Designing a minibinder for a Roadblock/LAMTOR2 domain-containing protein

Target sequence: MAQIDELIKEFSEQVEQILVTSIINLEDGTPMAGFTSDEDLDINIPVAYFSEVARRTLSALEASEMGEFQDMVMSTDQYYVLMRVIPGGSYVHFLAITTKGNWGIAKILMKKYAEKFAEALP

Starting binder sequence: NESSDEVRAEYYFILEALIRLLRSRARLIGELKTASGSRADFIRRRLKMVNSAISSFKRKLKILAARI

This is the structural model for those sequences.
């Protein structure tokens, strides 16, 4: 099992109410690693859509001169969707948890793992 | 109609994503020809993930095309 796969699995075990998590390669919109609690979820599909959200967020911040993208939290009626830019900027850590979960704790965990993910990625 | 326009927009989004994947795959195949050791192992793992995504997108395009 590759180091990145071990890291994503370790991370996923610490996050309550997880639906899906992945390290997104922003260059091609694919997962470098991922985990889902839903056996019927094809991780590749949400990763493609959220990679576009991340790319558009980067463009918007650059164009508006608002600083560097660090992280975001989105709330829906079913999920909290979190994204965090991995040091180096080529990858984004994506996470969705149900609204029963604590997005504040999830955000802290994502920050804790960011450098470990960066070291495991090219 | 509105539903049809939305399906077409999604179709072209997924098609563009698939084209990016095919380019990425071609690049990785080329890089593999000169790679060895752990670098080659990493590229092979990357190709497995990229090929999985290509399969997913081809299936999604088929579903969307039937709705257009």
């Amino acid at each position: 099992m590759a180091q990145i796969d071990e890291l994503i699995k370790e991370f996923s075990e610490q996050v309550e109410q997880i639906l899906v998590t992945s390290i997104i390669n922003l260059e091609d919109g694919t997962p470098m690693a991922g985990f889902t609690s839903d056996e019927d979820l094809d991780i590749n599909i949400p990763v493609a859509y959220f990679s576009e959200v991340a790319r558009r967020t980067l463009s918007a911040l650059e164009a508006s001169e608002m600083g560097e993208f660090q992280d975001m939290v989105m709330s829906t009626d079913q999920y909290y969707v979190l994204m965090r830019v991995i040091p180096g900027g080529s990858y984004v850590h994506f996470l969705a948890i149900t609204t029963k979960g604590n997005w504040g704790i999830a955000k802290i965990l994502m920050k804790k793992y960011a450098e470990k993910f960066a070291e495991a990625l090219p | 109609n509105e539903s049809s326009d939305e399906v077409r927009a999604e179709y072209y989004f997924i098609l563009e994503a698939l084209i990016r994947l095919l380019r990425s795959r071609a690049r990785l195949i080329g890089e593999l020809k000169t790679a060895s050791g752990s670098r080659a192992d990493f590229i092979r793992r990357r190709l497995k993930m990229v090929n999985s995504a290509i399969s997913s997108f081809k299936r999604k395009l088929k579903i969307l095309a039937a709705r257009i």

None of these binders has been made or tested; every structure and every effect on binding is a prediction.

1. Q: Would R45H, in the starting binder's second helix, make it better? A: Probably, yes. R45 lies against target A2, forms a salt bridge with target D5 and hydrogen-bonds to the backbone of target M32. Histidine keeps only the backbone bond, so the contacts do not explain the gain, though the salt bridge appears dispensable. This design becomes the reference, on which later substitutions are made and judged.

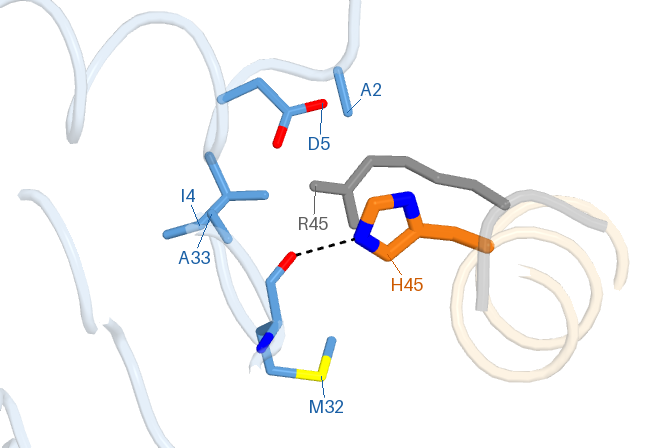
R45H beside target A2, D5 and M32, with the old side chain gray, the new one orange and target residues blue. Dashes in these pictures mark polar contacts in a single prediction; the description keeps to bonds found in a majority of the models.

2. Q: What is the predicted binding consequence of V50I with F57K? A: Decline, and a steep one. In the second helix, I50 rests more firmly than valine on target T30. But where F57 covers target N44, I45 and A48, lysine offers only a hydrogen bond to the N44 backbone, and binder A53 and S56 lose contacts with that residue. Losing the ring is the likelier cause. The reference stands.

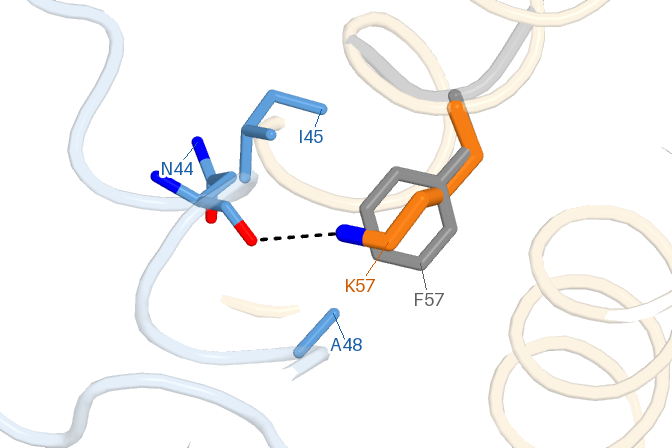
F57K with target N44, I45 and A48.

3. Q: Quick check on R20G, L21Y and S56K: predicted gain, loss, or wash? A: A heavy loss. The binder can no longer be placed reliably, so the new contacts are unknown. In the reference, first-helix L21 leans on target D28 and T30, and second-helix S56 hydrogen-bonds to target D42 and N44. Larger residues may not fit there, and glycine may loosen the helix, outweighing any relief from moving R20's charge away from target R55. None is kept.

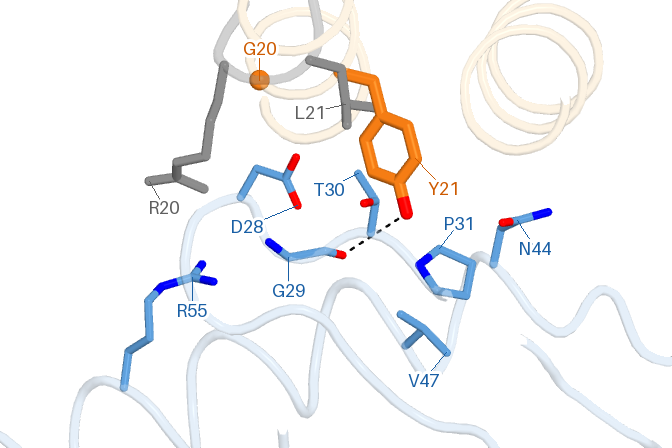
L21Y and R20G near target D28, T30 and R55.

4. Q: Evaluate H45E: better binder, worse binder, or equivalent? A: A much worse binder, by prediction. Glutamate gives up histidine's hydrogen bond to the target M32 backbone and finds no lasting partner. Binder L21 also leaves target D28, although R46 gains a bond to the target P31 backbone. Glutamate normally cannot donate a hydrogen bond, and nearby target D5 may repel it. H45 stays.

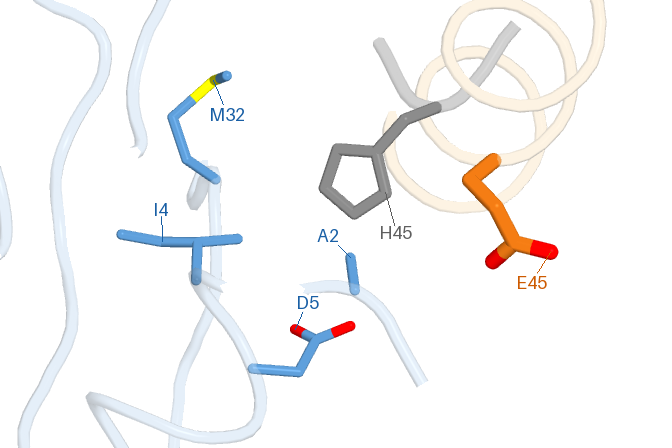
H45E with target A2, I4, D5 and M32.

5. Q: Would F13Y, R20W and F57I together improve the binder? A: Probably not; it looks far worse. In the first helix, Y13 adds a hydrogen bond to the target Y49 backbone but loses F13's contact with target A48. W20 spreads over target E27, D28 and R55 and bonds to the E27 backbone. I57 only grazes target I45 and A48, and binder H45 loses its backbone bond. Thinner coverage around A48 may outweigh the additions, and the design is dropped.

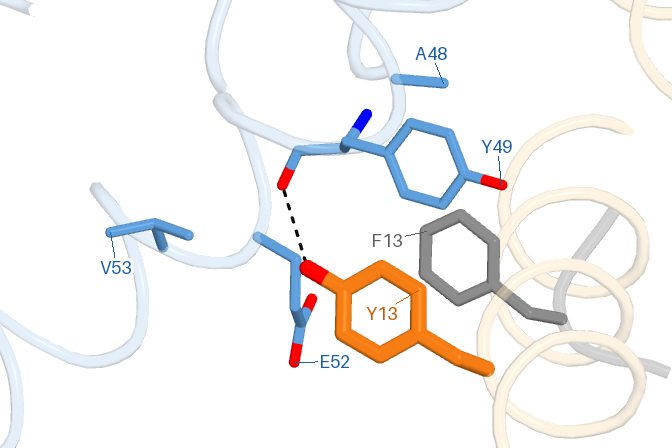
F13Y with target A48, Y49 and E52.

6. Q: What is the expected effect on binding of M49Y with R59P? A: None. In the second helix, the new tyrosine keeps methionine's contacts with target P31 and M32, reaches target A33 and hydrogen-bonds to target D5, with which binder K48 now pairs. Proline removes R59's salt bridge to target D42, and binder E10 and L21 each lose some packing. Gains and losses may cancel. The reference is unchanged.

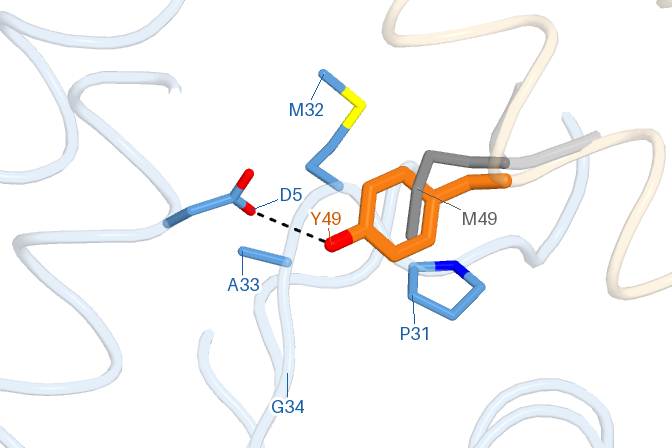
M49Y with target D5, P31, M32 and A33.

7. Q: Are E10D, L21V and A53D a predicted gain, loss, or wash? A: A large loss, with no dependable model of the complex. Shorter first-helix side chains may fall short of their partners: target Y49 for position 10, and target D28 and T30 for position 21. Aspartate also puts a charge where second-helix A53 nestles against target N44. Any of these could be responsible, and all are discarded.

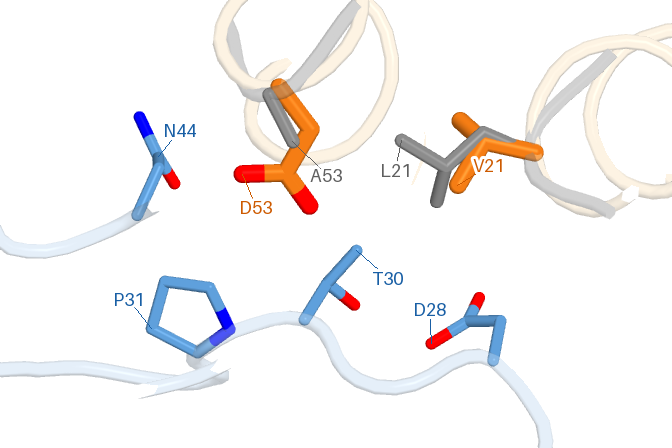
A53D and L21V, laid onto the earlier design's pose, near target D28, T30 and N44.

8. Q: Does F57Y give a better, worse, or equivalent binder? A: Equivalent, as modelled. Tyrosine covers target N44, I45 and A48 just as phenylalanine does, and its hydroxyl adds no hydrogen bond. The aromatic ring seems to be what this patch needs. The reference keeps F57.

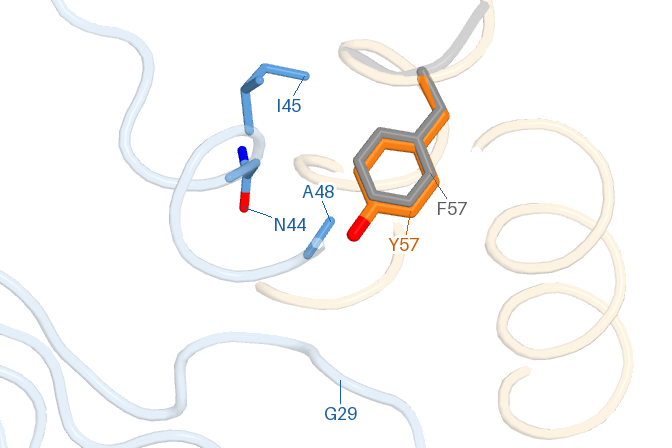
F57Y with target N44, I45 and A48.

9. Q: Would E10H with K60Y make the binder better? A: Probably, yes. H10, like glutamate, both touches and hydrogen-bonds to target Y49, while Y60 in the second helix takes over lysine's contact with target I45. The partners are unchanged, so the cause is uncertain; rings may suit these largely nonpolar side chains better than flexible, charged residues do. Both substitutions enter the new reference.

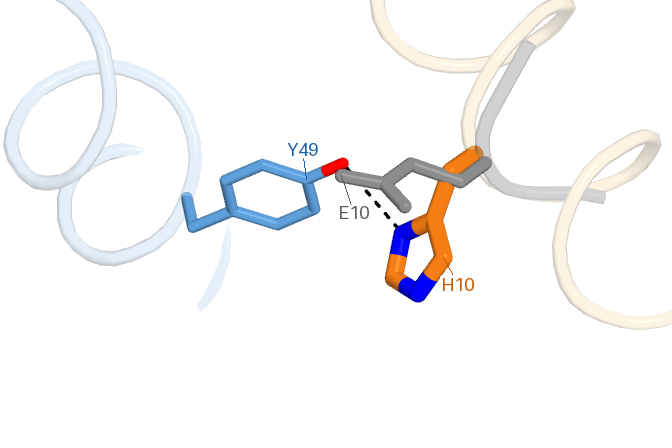
E10H with target Y49.

10. Q: Sum up the predicted binding consequence of H45K, V50R and S56K. A: Decline, so severe that no trustworthy binding arrangement emerges. Long, positive side chains replace H45, which meets target A2 and M32; V50, which skims target D28 and T30; and S56, which bonds to target D42 and N44. Crowding may defeat any attraction to the acidic target. S56K also appears in design 3, making it a suspect, though it is never tried alone. The reference holds.

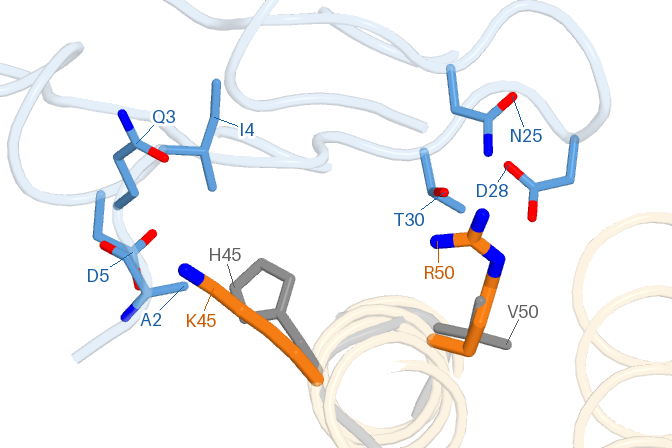
H45K and V50R, laid onto the earlier design's pose, near target A2, D5, D28 and T30.

11. Q: Quick check on A17M, R46H and F57Y: gain, loss, or wash? A: A large predicted gain. First-helix M17 brushes target D28, G29, A48 and S51, which alanine does not reach. Second-helix H46 trades arginine's salt bridge with target D28 for a hydrogen bond, keeps target M32 and rests against target T30, which binder L21 leaves. Y57 preserves the ring's contacts. Binder R20 now meets target D28 and pairs with target E52, and binder F42 reaches target L121. Since F57Y alone is neutral in design 8, the benefit probably involves M17, H46 or both. All three join the reference.

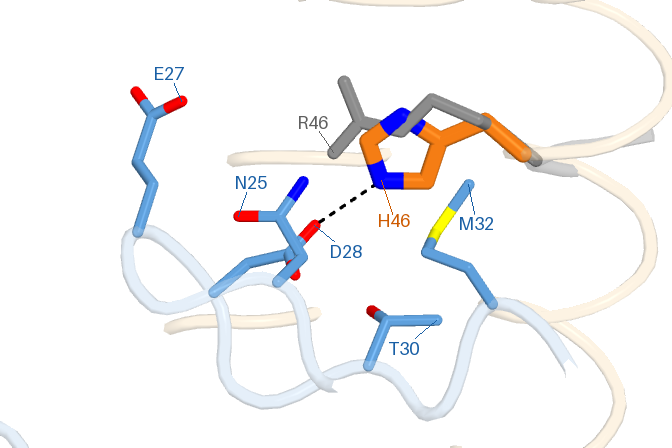
R46H with target D28, T30 and M32.

12. Q: Evaluate Y12D with S36G: better, worse, or equivalent? A: Equivalent, by prediction. Position 12 in the first helix and position 36 in the connecting loop have no persistent contact with the target before or after, which probably explains the tolerance. Neither substitution is adopted.

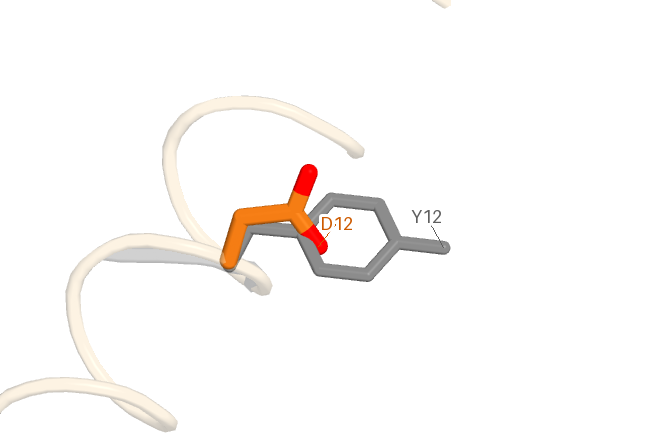
Y12D, with no target residue close enough to draw.

13. Q: Would S38A improve the binder? A: Probably not; it looks unchanged. Alanine generally favors helices, but neither it nor serine engages the target from this spot early in the second helix. The reference keeps S38.

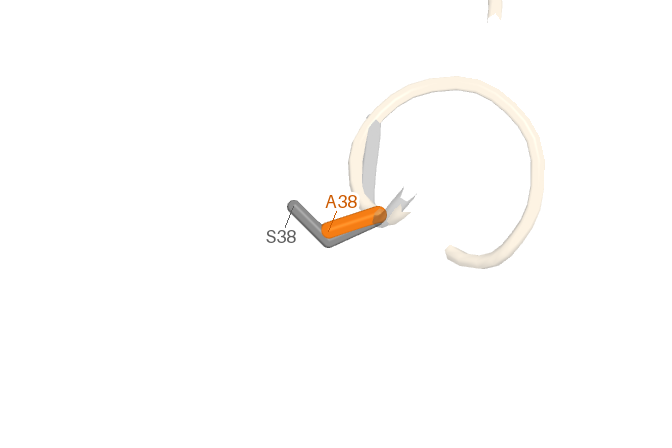
S38A, with no target residue near enough to show.

14. Q: What is the expected binding consequence of D5R with A53S? A: None. Binder position 5, in the first helix, stays clear of the target. S53 hydrogen-bonds to target N44 where alanine simply touches it, but binder S52 and S56 lose their own bonds to N44, so the bonding seems merely redistributed. Binder H46 gains a bond to target N25, while Y57 slips off target I45. The reference stands.

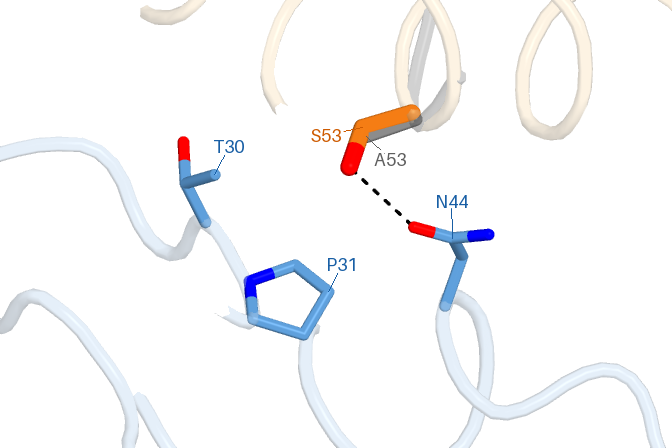
A53S with target T30, P31 and N44.

15. Q: Is M17T with H45M a predicted gain, loss, or wash? A: Loss. T17 retains only a light touch on target A48. M45 lies against target M32 but gives up histidine's backbone bond there and its contacts with target A2 and I4. Binder S52 and A53 also disengage from target N44, though Y57 bonds to its backbone. Either threonine's shorter reach or the missing histidine could account for the result. Neither change is kept.

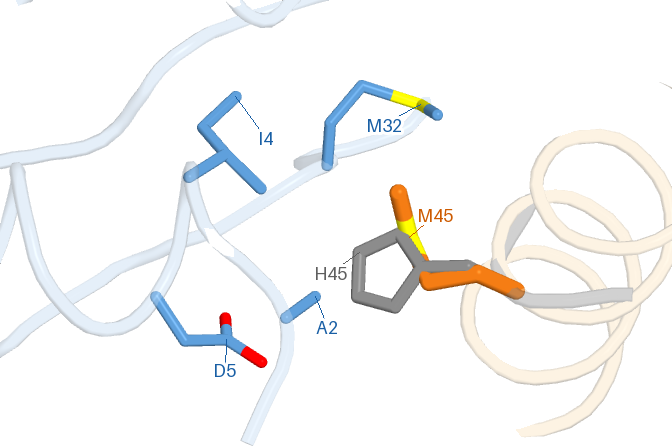
H45M with target A2, I4 and M32.

16. Q: Do H10Y, R27N and M49I give a better, worse, or equivalent binder? A: A much worse one, as modelled. Y10 loses the hydrogen bond to target Y49 and hardly meets it. First-helix N27 forfeits arginine's salt bridge to target E27, and I49 shifts from target M32 to T30 while keeping P31. Binder R20 also parts from target E52, and binder H45 and H46 lose packing. New contacts from binder M17 to target A48 and H46 to target N25 evidently fail to compensate. The design is set aside.

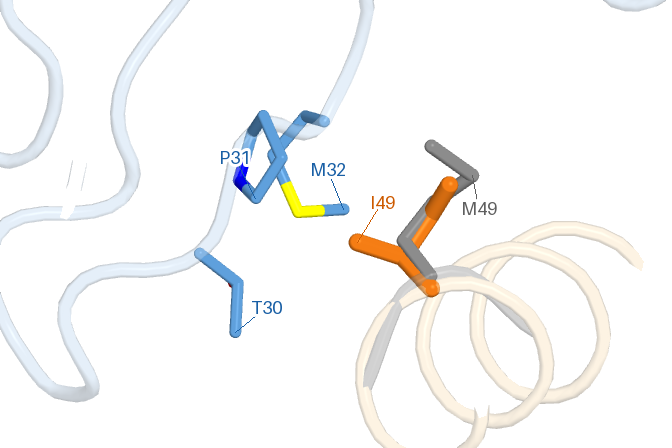
M49I with target T30, P31 and M32.

17. Q: Would R20H with Y57I make the binder better? A: Probably not; it looks worse. H20 avoids arginine's closeness to the positive target R55 but loses its contact with target D28 and salt bridge with target E52. I57 again only skims target I45 and A48. Binder L21, H46 and M49 lose packing, although H46 gains target N25 and Y60 gains target Y49. Both substitutions plausibly cost something, and the reference remains.

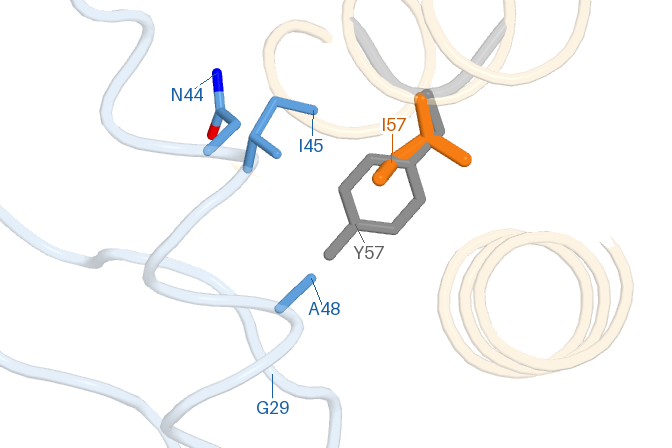
Y57I with target N44, I45 and A48.

18. Q: Describe the predicted binding consequence of R39D with S52N. A: None. Second-helix position 39 has no stable partner with either charge. N52 loses serine's hydrogen bond to target N44 and stays only loosely in touch, suggesting that this bond is expendable. Neither substitution is carried forward.

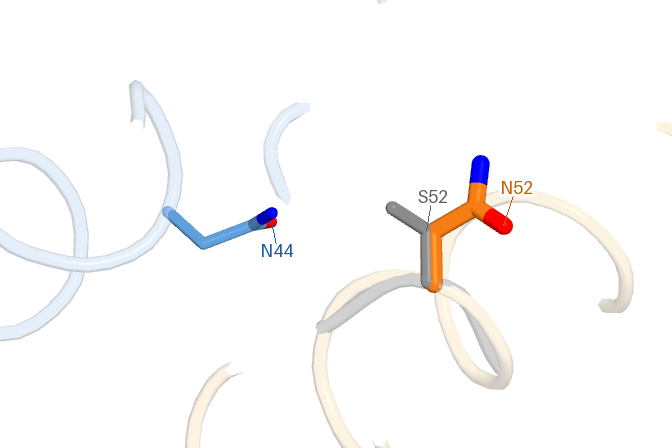
S52N with target N44.

The best design overall is design 11, which carries E10H, A17M, R45H, R46H, F57Y and K60Y. It is predicted to bind far better than the starting binder, and its interface is modelled with confidence.

Final binder sequence: NESSDEVRAHYYFILEMLIRLLRSRARLIGELKTASGSRADFIRHHLKMVNSAISSYKRYLKILAARI

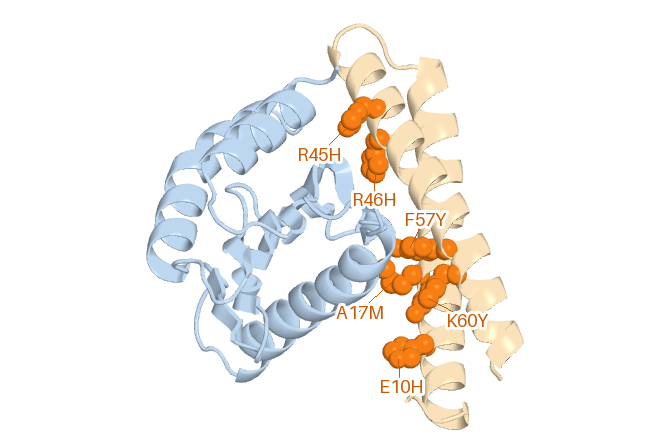
The final complex, with the target pale blue, the binder pale orange and side chains that differ from the start as orange spheres.

For this target, the predictions favor rings and nonpolar side chains along its helical stretch from N44 to E52. Binder H10, F13 and I14 gather around target Y49, phenylalanine or tyrosine at 57 covers target N44, I45 and A48, and Y60 meets target I45. Small residues at binder 53 and 56 suit target N44.

Along target D28 to M32, they favor histidine at binder 45, bonded to the M32 backbone, supported by F42, H46, M49 and L21. Methionine at 17 reaches between the two patches, while R20 and R27 pair with target E52 and E27. Of the retained substitutions, only R45H shows a predicted benefit by itself.

The predictions argue most directly against glutamate at binder 45. Nonaromatic residues at 57, lysine at 56 and replacements for L21 or R20 also accompany poorer designs, though always alongside other substitutions. The changes tried away from the interface, at binder 5, 12, 36, 38 and 39, bring no expected benefit.